The target is a DNA methylase from Gordonibacter sp. Its binding site is a largely hydrophobic surface formed by several helices and bordered by an extended loop.

Target sequence: MAQKFDVISELYDRACLEIITDPVKWQSFLQTAGRNFKLRFDEQFLLFIQRPDATAVLEIERWNETFERWVNKGAKGIAVFESANRSRQRLIHYFDISDTHESSHSRPVPIWNMKPEYETTVIEALKKCFR

Starting design, a 67-residue minibinder: SIEESMLEFILSQLEGLVEFFDSPDDEESQPIKDMLEELIDAAKKGKISIRELLRKFAEIFAKLFRD

A model of the two together, with the target as the first chain:
């Protein structure tokens, strides 16, 4: 119970130190953070560790109510902190859109992509700076 | 030291992005370039922790993402 929160907290604290020692992880993290720019920074980090390819994440109730989408049976939630300061020592769970399915009344889900004019050249510029 | 290596890496990445946005034909990118230059200055002056530097870097990078 409290151990899951402690495990996630330790993971978050370690990820902040490890991400900048690996060029591939850093660039991947920036992509995850950019696609999910509306999340808090701590949520973006935990999302990256658990589901780096996530494109749109919400709690199950928000999937149901806002988009009329339903979380697939057996989908594993993405654990993030309820608050950035961890004051209540609670986790909440997001589900990525890829773990949901549509109904006949589903609404379109916004997906945030890098603007086309930046897509290839920015990534290449960052790769050159690593060498 | 390890902390110096981390800072040098982040500065290298920021400066690479600034160079990318140094095109005279893209006035829409000027605010992004300005934010990057301010962050570089803060990092060089030692007025920002590594964690805060990463947070601000990610925030600026996210401005490349929109519909």
């Amino acid at each position: 119970m409290a151990q899951k929160f402690d495990v996630i907290s330790e993971l978050y604290d370690r990820a902040c130190l490890e991400i900048i020692t690996d060029p591939v992880k850093w660039q991947s993290f920036l992509q995850t953070a950019g696609r999910n720019f509306k999340l808090r920074f701590d949520e973006q980090f935990l999302l990256f560790i658990q589901r780096p390819d996530a494109t749109a994440v919400l709690e199950i109730e928000r999937w149901n109510e806002t988009f009329e989408r339903w979380v697939n049976k057996g989908a594993k939630g993405i654990a993030v902190f309820e608050s950035a300061n961890r004051s209540r020592q609670r986790l909440i769970h997001y589900f990525d859109i890829s773990d949901t399915h549509e109904s006949s009344h589903s609404r379109p889900v916004p997906i945030w992509n890098m603007k086309p004019e930046y897509e290839t050249t920015v990534i290449e510029a960052l790769k050159k700076c690593f060498r | 030291s390890i902390e110096e290596s981390m800072l040098e890496f982040i500065l290298s990445q920021l400066e690479g992005l600034v160079e990318f946005f140094d095109s005279p034909d893209d006035e829409e990118s000027q605010p992004i370039k300005d934010m990057l230059e301010e962050l570089i200055d803060a990092a060089k002056k030692g007025k920002i922790s590594i964690r805060e530097l990463l947070r601000k870097f990610a925030e600026i990078f996210a401005k490349l993402f929109r519909d």

The binder lays its first and third helices against the site, and its tail follows the target's loop. Nothing here is measured experimentally; structures and binding effects alike are computational predictions.

## Mutant 1: Q13K

The binder's Gln13, in helix 1, hydrogen-bonds to the target's Trp26 and the backbone of Leu126, and touches Phe130. Following Q13K, the complex is predicted to be far less stable. No reliable binding arrangement emerges, perhaps because lysine brings a charge among hydrophobic side chains.

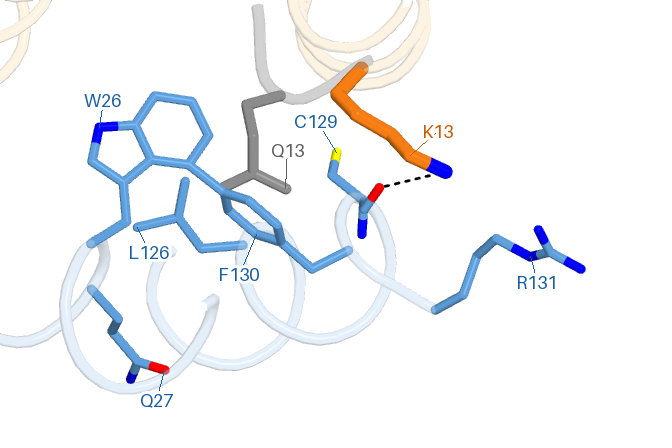
Q13K, with the old side chain gray, the new one orange, and target residues including Trp26, Leu126 and Phe130 blue. Here and below, any dashes link polar atoms that lie close in one sampled model; the discussion ignores those that don't recur across predictions.

## Mutant 2: R51K+F61L

In binder helix 3, Arg51 touches the target's Cys16, while Phe61 rests against its Leu30, Met114 and Val122. Our model suggests that R51K+F61L greatly hinders recognition. The binder cannot be placed with confidence. Leucine may underfill the ring's space, but either replacement could be responsible.

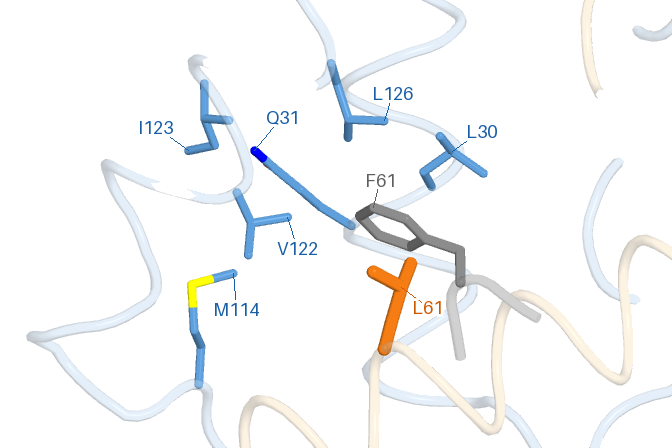
F61L among the target's Leu30, Met114 and Val122.

## Mutant 3: L54A

The binder's Leu54, in helix 3, nestles against the target's Ile20, Trp26 and Phe41. With L54A in place, predicted engagement is far worse than for the running best. The pose becomes uncertain; alanine is probably too short to span this hydrophobic patch.

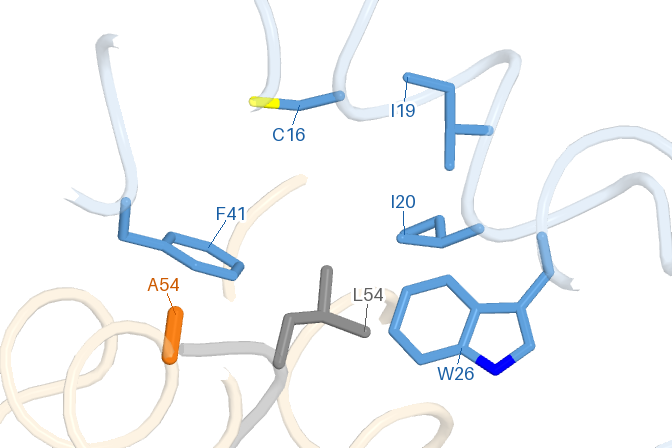
L54A beside the target's Ile20, Trp26 and Phe41.

## Mutant 4: R66M

In the binder's tail, Arg66 touches the target's Phe37 and shares a backbone hydrogen bond with its Asn113. The predicted verdict on R66M is a loss. No dependable structure explains why, and methionine could in principle make the same backbone bond.

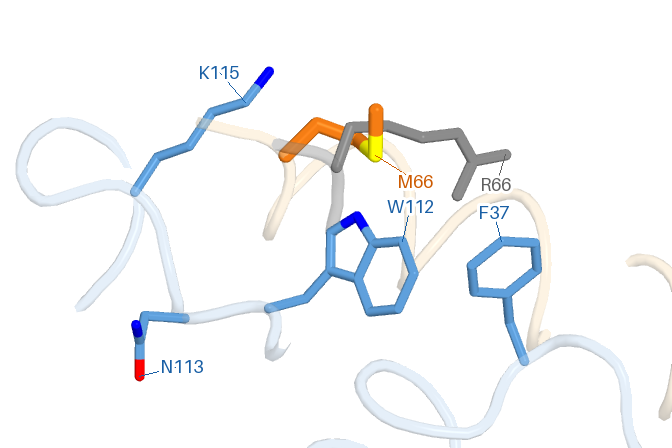
R66M near the target's Phe37, Asn113 and Lys115.

## Mutant 5: I32W

The binder's Ile32, in helix 2, has no consistent contact with the target. Built from the running best, the I32W mutant is predicted to be much the weaker binder. Its placement is unresolved, possibly because bulky tryptophan disturbs the binder's own helical packing.

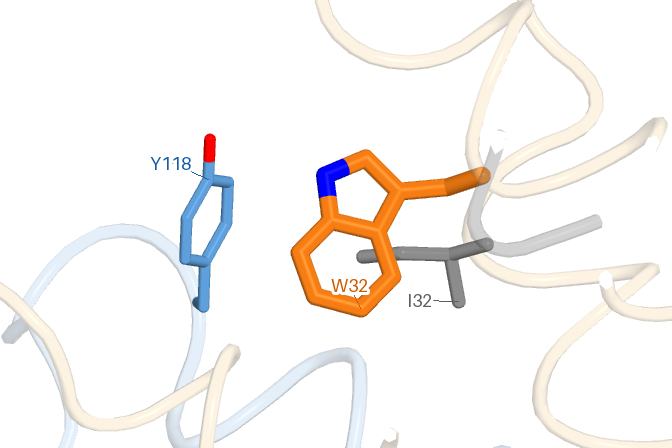
I32W with the target's Tyr118.

## Mutant 6: D67N

The binder's last residue, Asp67, lies against the target's Trp112. Following D67N, the modelled complex is more stable, and this mutant becomes the running best. Asn67 keeps that contact, while the binder's Gln13 loses touch with the target's Phe130. A neutral amide may suit the neighbouring ring better than a negative charge.

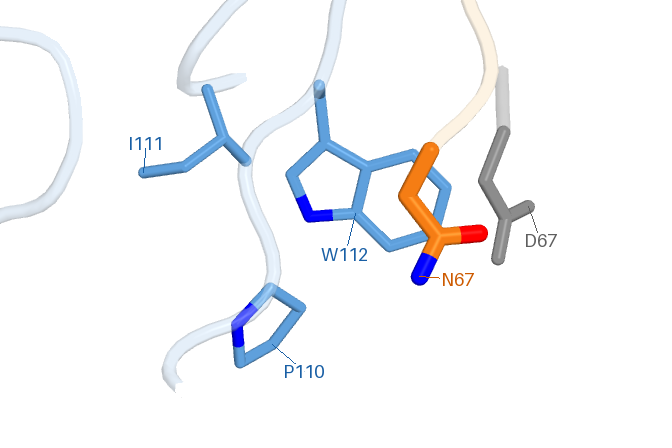
D67N beside the target's Pro110, Ile111 and Trp112.

## Mutant 7: I2V+N67I

At opposite ends of the binder, Ile2 grazes the target's Leu17 and Asn67 meets its Trp112. Our model suggests that I2V+N67I severely hinders recognition. No convincing pose remains. The tail may prefer a polar end, though the two effects cannot be separated.

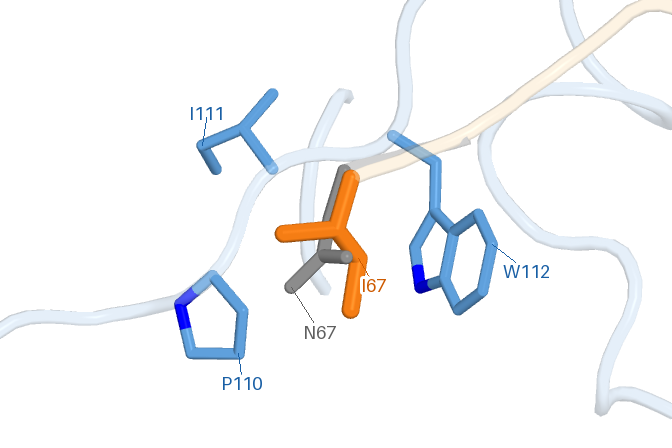
N67I beside the target's Pro110, Ile111 and Trp112.

## Mutant 8: F65E

Just past helix 3, the binder's Phe65 sits among the target's Gln31, Gly34, Arg35, Asn113 and Met114. With F65E in place, the target is expected to be engaged far worse. The binder finds no clear position, probably because charged glutamate cannot replace the ring's broad packing surface.

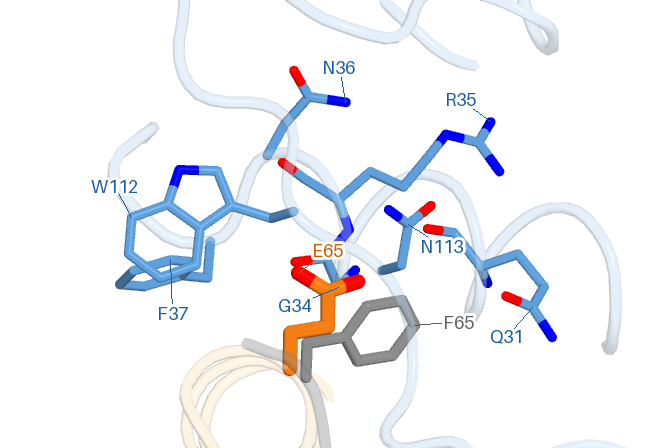
F65E, laid onto the earlier design's pose, near the target's Gln31, Gly34, Arg35 and Asn113.

## Mutant 9: F20A

The binder's Phe20, in helix 1, covers the target's Tyr118, Thr121, Val122 and Ala125. The predicted verdict on F20A is roughly neutral, and the running best stands. Ala20 only brushes Thr121 and Ala125, but the binder's Leu17 now reaches the target's Val122, which may compensate. A residue with many neighbours is not necessarily essential.

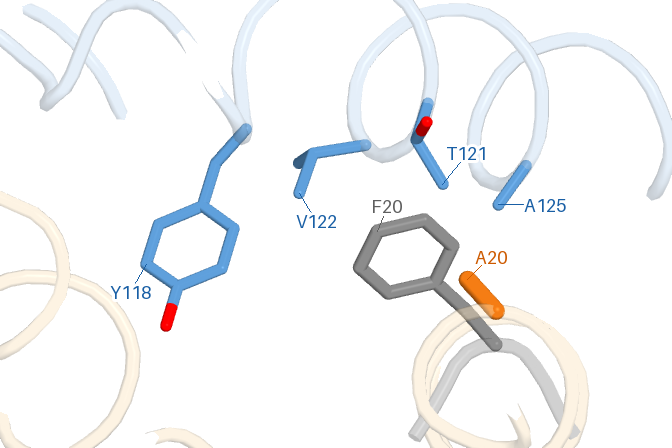
F20A facing the target's Tyr118, Thr121, Val122 and Ala125.

## Mutant 10: F61Y+F65Y

The binder's Phe61 and Phe65 both touch the target's Met114, within the patches already described. The F61Y+F65Y mutant is predicted to bind more weakly than the running best. Tyr61 trades the target's Val122 for Leu126, and Tyr65 loses the target's Gln31, although new contacts appear elsewhere. Burying either added hydroxyl may be costly.

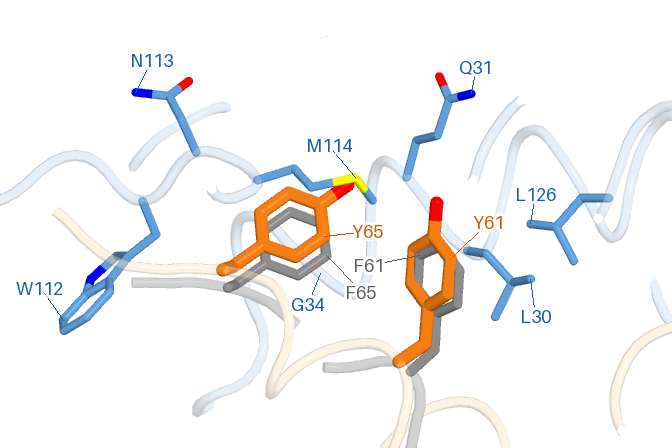
F61Y+F65Y among the target's Leu30, Gly34, Met114 and Leu126.

## Mutant 11: F9L+S12V

In binder helix 1, Phe9 contacts the target's Ile20, Trp26 and Phe130, while Ser12 just reaches its Cys129. Following F9L+S12V, the computed complex is far more stable, and both replacements join D67N in the running best. Leu9 keeps only Phe130, and Val12 settles against Cys129. The binder's Gln13 regains the target's Phe130 but loses its hydrogen bond to the Leu126 backbone. Less crowding at position 9, better packing at 12, or both may explain the gain.

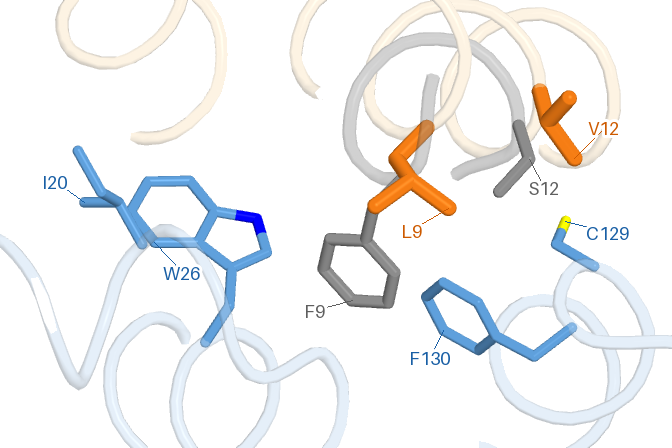
F9L+S12V with the target's Ile20, Trp26, Cys129 and Phe130.

## Mutant 12: R55K+N67M

The binder's Arg55, in helix 3, leans on the target's Phe41, and Asn67 on its Trp112. Our model suggests that R55K+N67M strongly hinders recognition. Both contacts survive, and Met67 even adds the target's Pro110, so the contacts do not explain the loss.

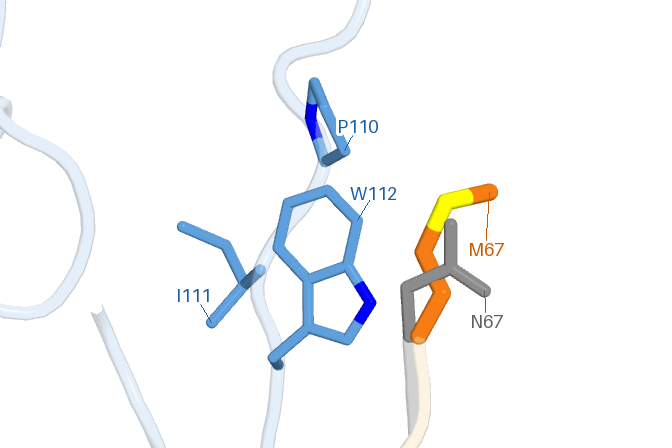
N67M beside the target's Pro110, Ile111 and Trp112.

## Mutant 13: G16E

The binder's Gly16, in helix 1, skims the target's Cys129. With G16E in place, predicted engagement is far worse than for the running best. Glu16 grazes the target's Ala125 and Lys128, and the binder's Phe20 parts from Ala125. A side chain here may hinder the helices' close approach.

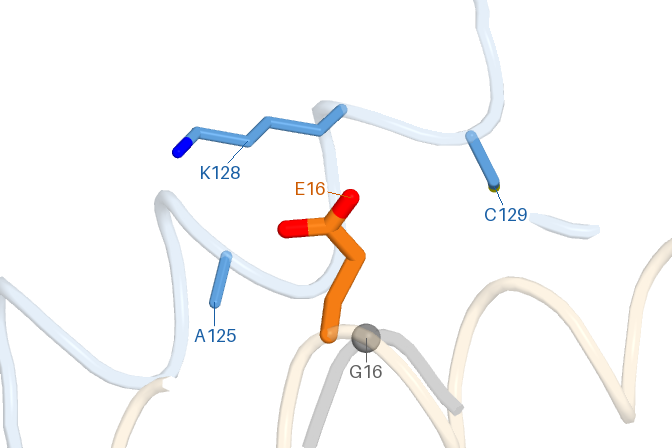
G16E facing the target's Ala125, Lys128 and Cys129.

## Mutant 14: F61I

The binder's Phe61 now touches the target's Leu30, Met114, Val122 and Leu126. The predicted verdict on F61I is a large loss. Ile61 retains only Leu30, and the binder's Phe20 loses Val122. Isoleucine is hydrophobic, but apparently lacks the reach and shape to fill this pocket.

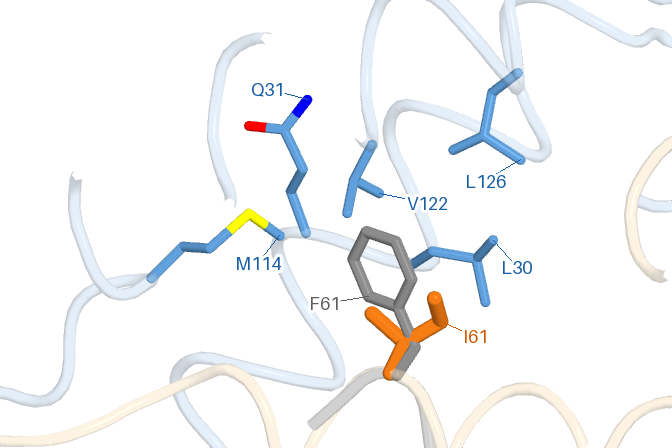
F61I among the target's Leu30, Met114, Val122 and Leu126.

## Mutant 15: F65S

The binder's Phe65 bridges the target's Gln31, Gly34 and Arg35 and its loop from Trp112 to Met114. Built from the running best, F65S is expected to be much the weaker binder. No trustworthy pose is found. Since neutral serine suffers as glutamate does, the missing ring is the likely common cause.

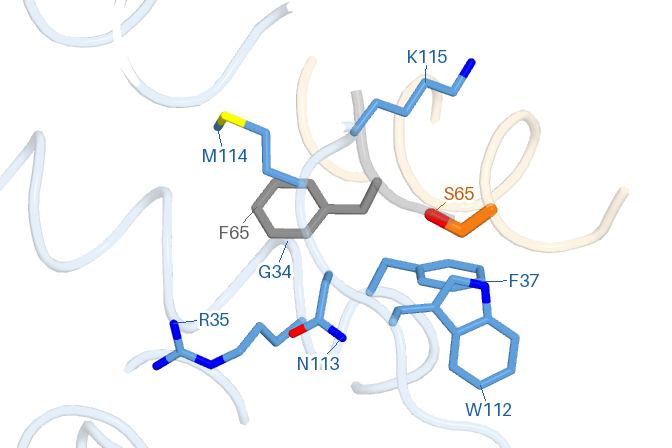
F65S, laid onto the earlier design's pose, near the target's Gly34, Arg35, Trp112 and Met114.

## Mutant 16: V12K

The binder's Val12 rests on the target's Cys129. Following V12K, the complex is predicted to be more stable, and Lys12 enters the running best. It touches both Cys129 and the adjacent Phe130. Lysine's long hydrocarbon stem probably extends the packing while its charge stays in water.

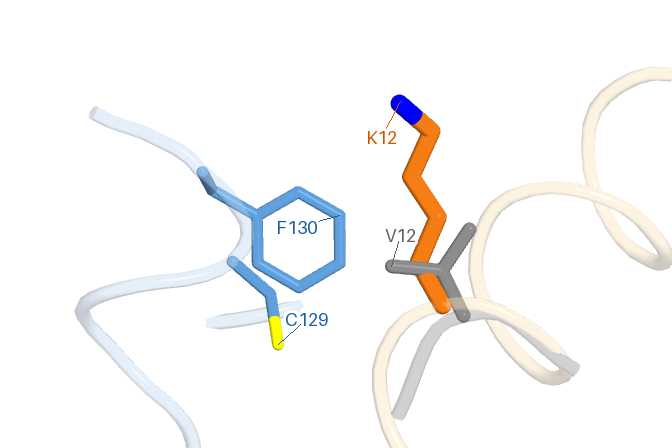
V12K beside the target's Cys129 and Phe130.

## Mutant 17: L54S

The binder's Leu54 still meets the target's Ile20, Trp26 and Phe41. Our model suggests that L54S greatly hinders recognition. The binding arrangement is uncertain, as with alanine, suggesting that this patch needs hydrophobic bulk.

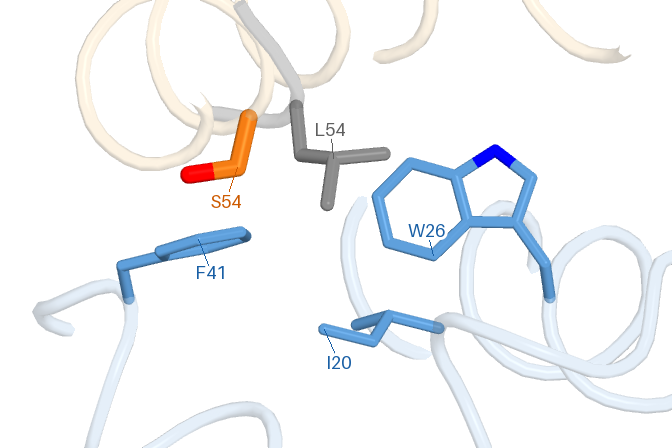
L54S, laid onto the earlier design's pose, with the target's Ile20, Trp26 and Phe41.

## Mutant 18: G16E alongside Lys12

The binder's Gly16 remains in light contact with the target's Cys129. With G16E in this background, modelled engagement is again far worse. Glu16 contacts Cys129 and forms a salt bridge with the target's Lys128. However, the binder's Gln13 loses a hydrogen bond to the target's Gln27, and the binder's Leu9 and Phe20 part from the target's Pro23 and Ala125, respectively. The charge pair apparently cannot repay the disturbance along helix 1.

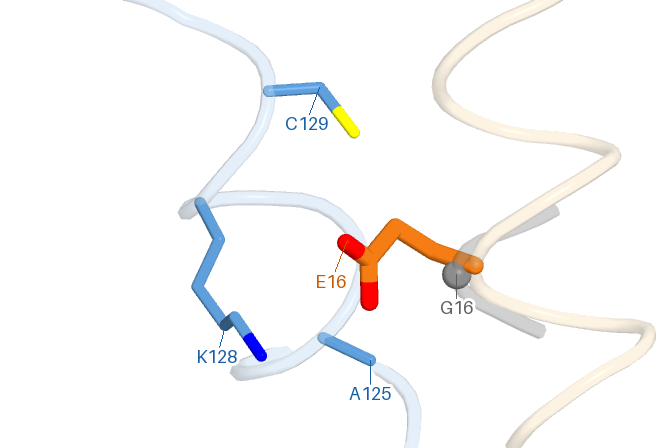
G16E near the target's Ala125, Lys128 and Cys129.

## Mutant 19: F57L+A58M

In binder helix 3, Phe57 lies against the target's Trp26 and Leu30, and Ala58 against its Phe41. The predicted verdict on F57L+A58M is a large loss. No well-defined complex results. Leucine may leave a gap or methionine may crowd Phe41, but neither is tested alone.

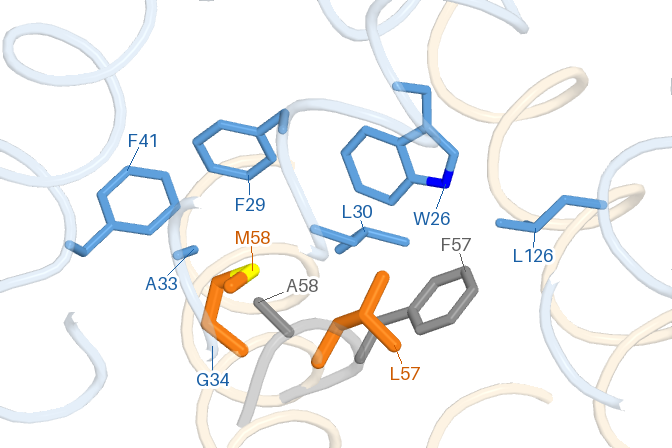
F57L+A58M among the target's Trp26, Leu30 and Phe41.

## The overall best

Mutant 16 is the overall best. It differs from the start by F9L+S12K+D67N and is predicted to bind far better, with a confidently modelled interface.

Final sequence: SIEESMLELILKQLEGLVEFFDSPDDEESQPIKDMLEELIDAAKKGKISIRELLRKFAEIFAKLFRN

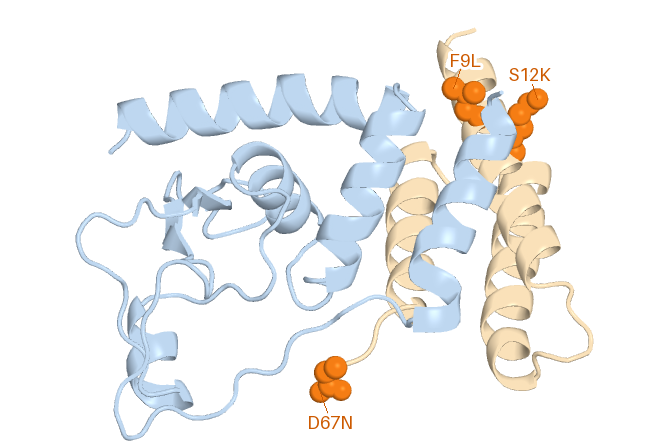
The whole final complex, with the target pale blue, the binder pale orange, and the side chains of F9L+S12K+D67N as orange spheres.

## What this target wants

The predictions favor a binder anchored by well-fitted hydrophobic side chains: Leu54 against the target's Ile20, Trp26 and Phe41; Phe61 against its Leu30, Met114 and Val122; and Phe65 between its helix and loop. The binder's aromatic Phe57 and small Ala58 are worth keeping, though they are only tested together.

Along binder helix 1, the predictions favor hydrogen-bonding glutamine at 13, glycine at 16 and long-stemmed lysine at 12. Leucine at 9 is supported only as part of a pair, and the ring at 20 appears dispensable. In the tail, they favor arginine at 66 and neutral, polar asparagine at 67, with the backbones of binder residues 64 and 66 hydrogen-bonding to the target's Lys115 and Asn113.

They disfavor shrinking the binder's anchors, turning both anchor rings into tyrosine, or introducing lysine at 13, glutamate at 16, tryptophan at 32 or methionine at 66.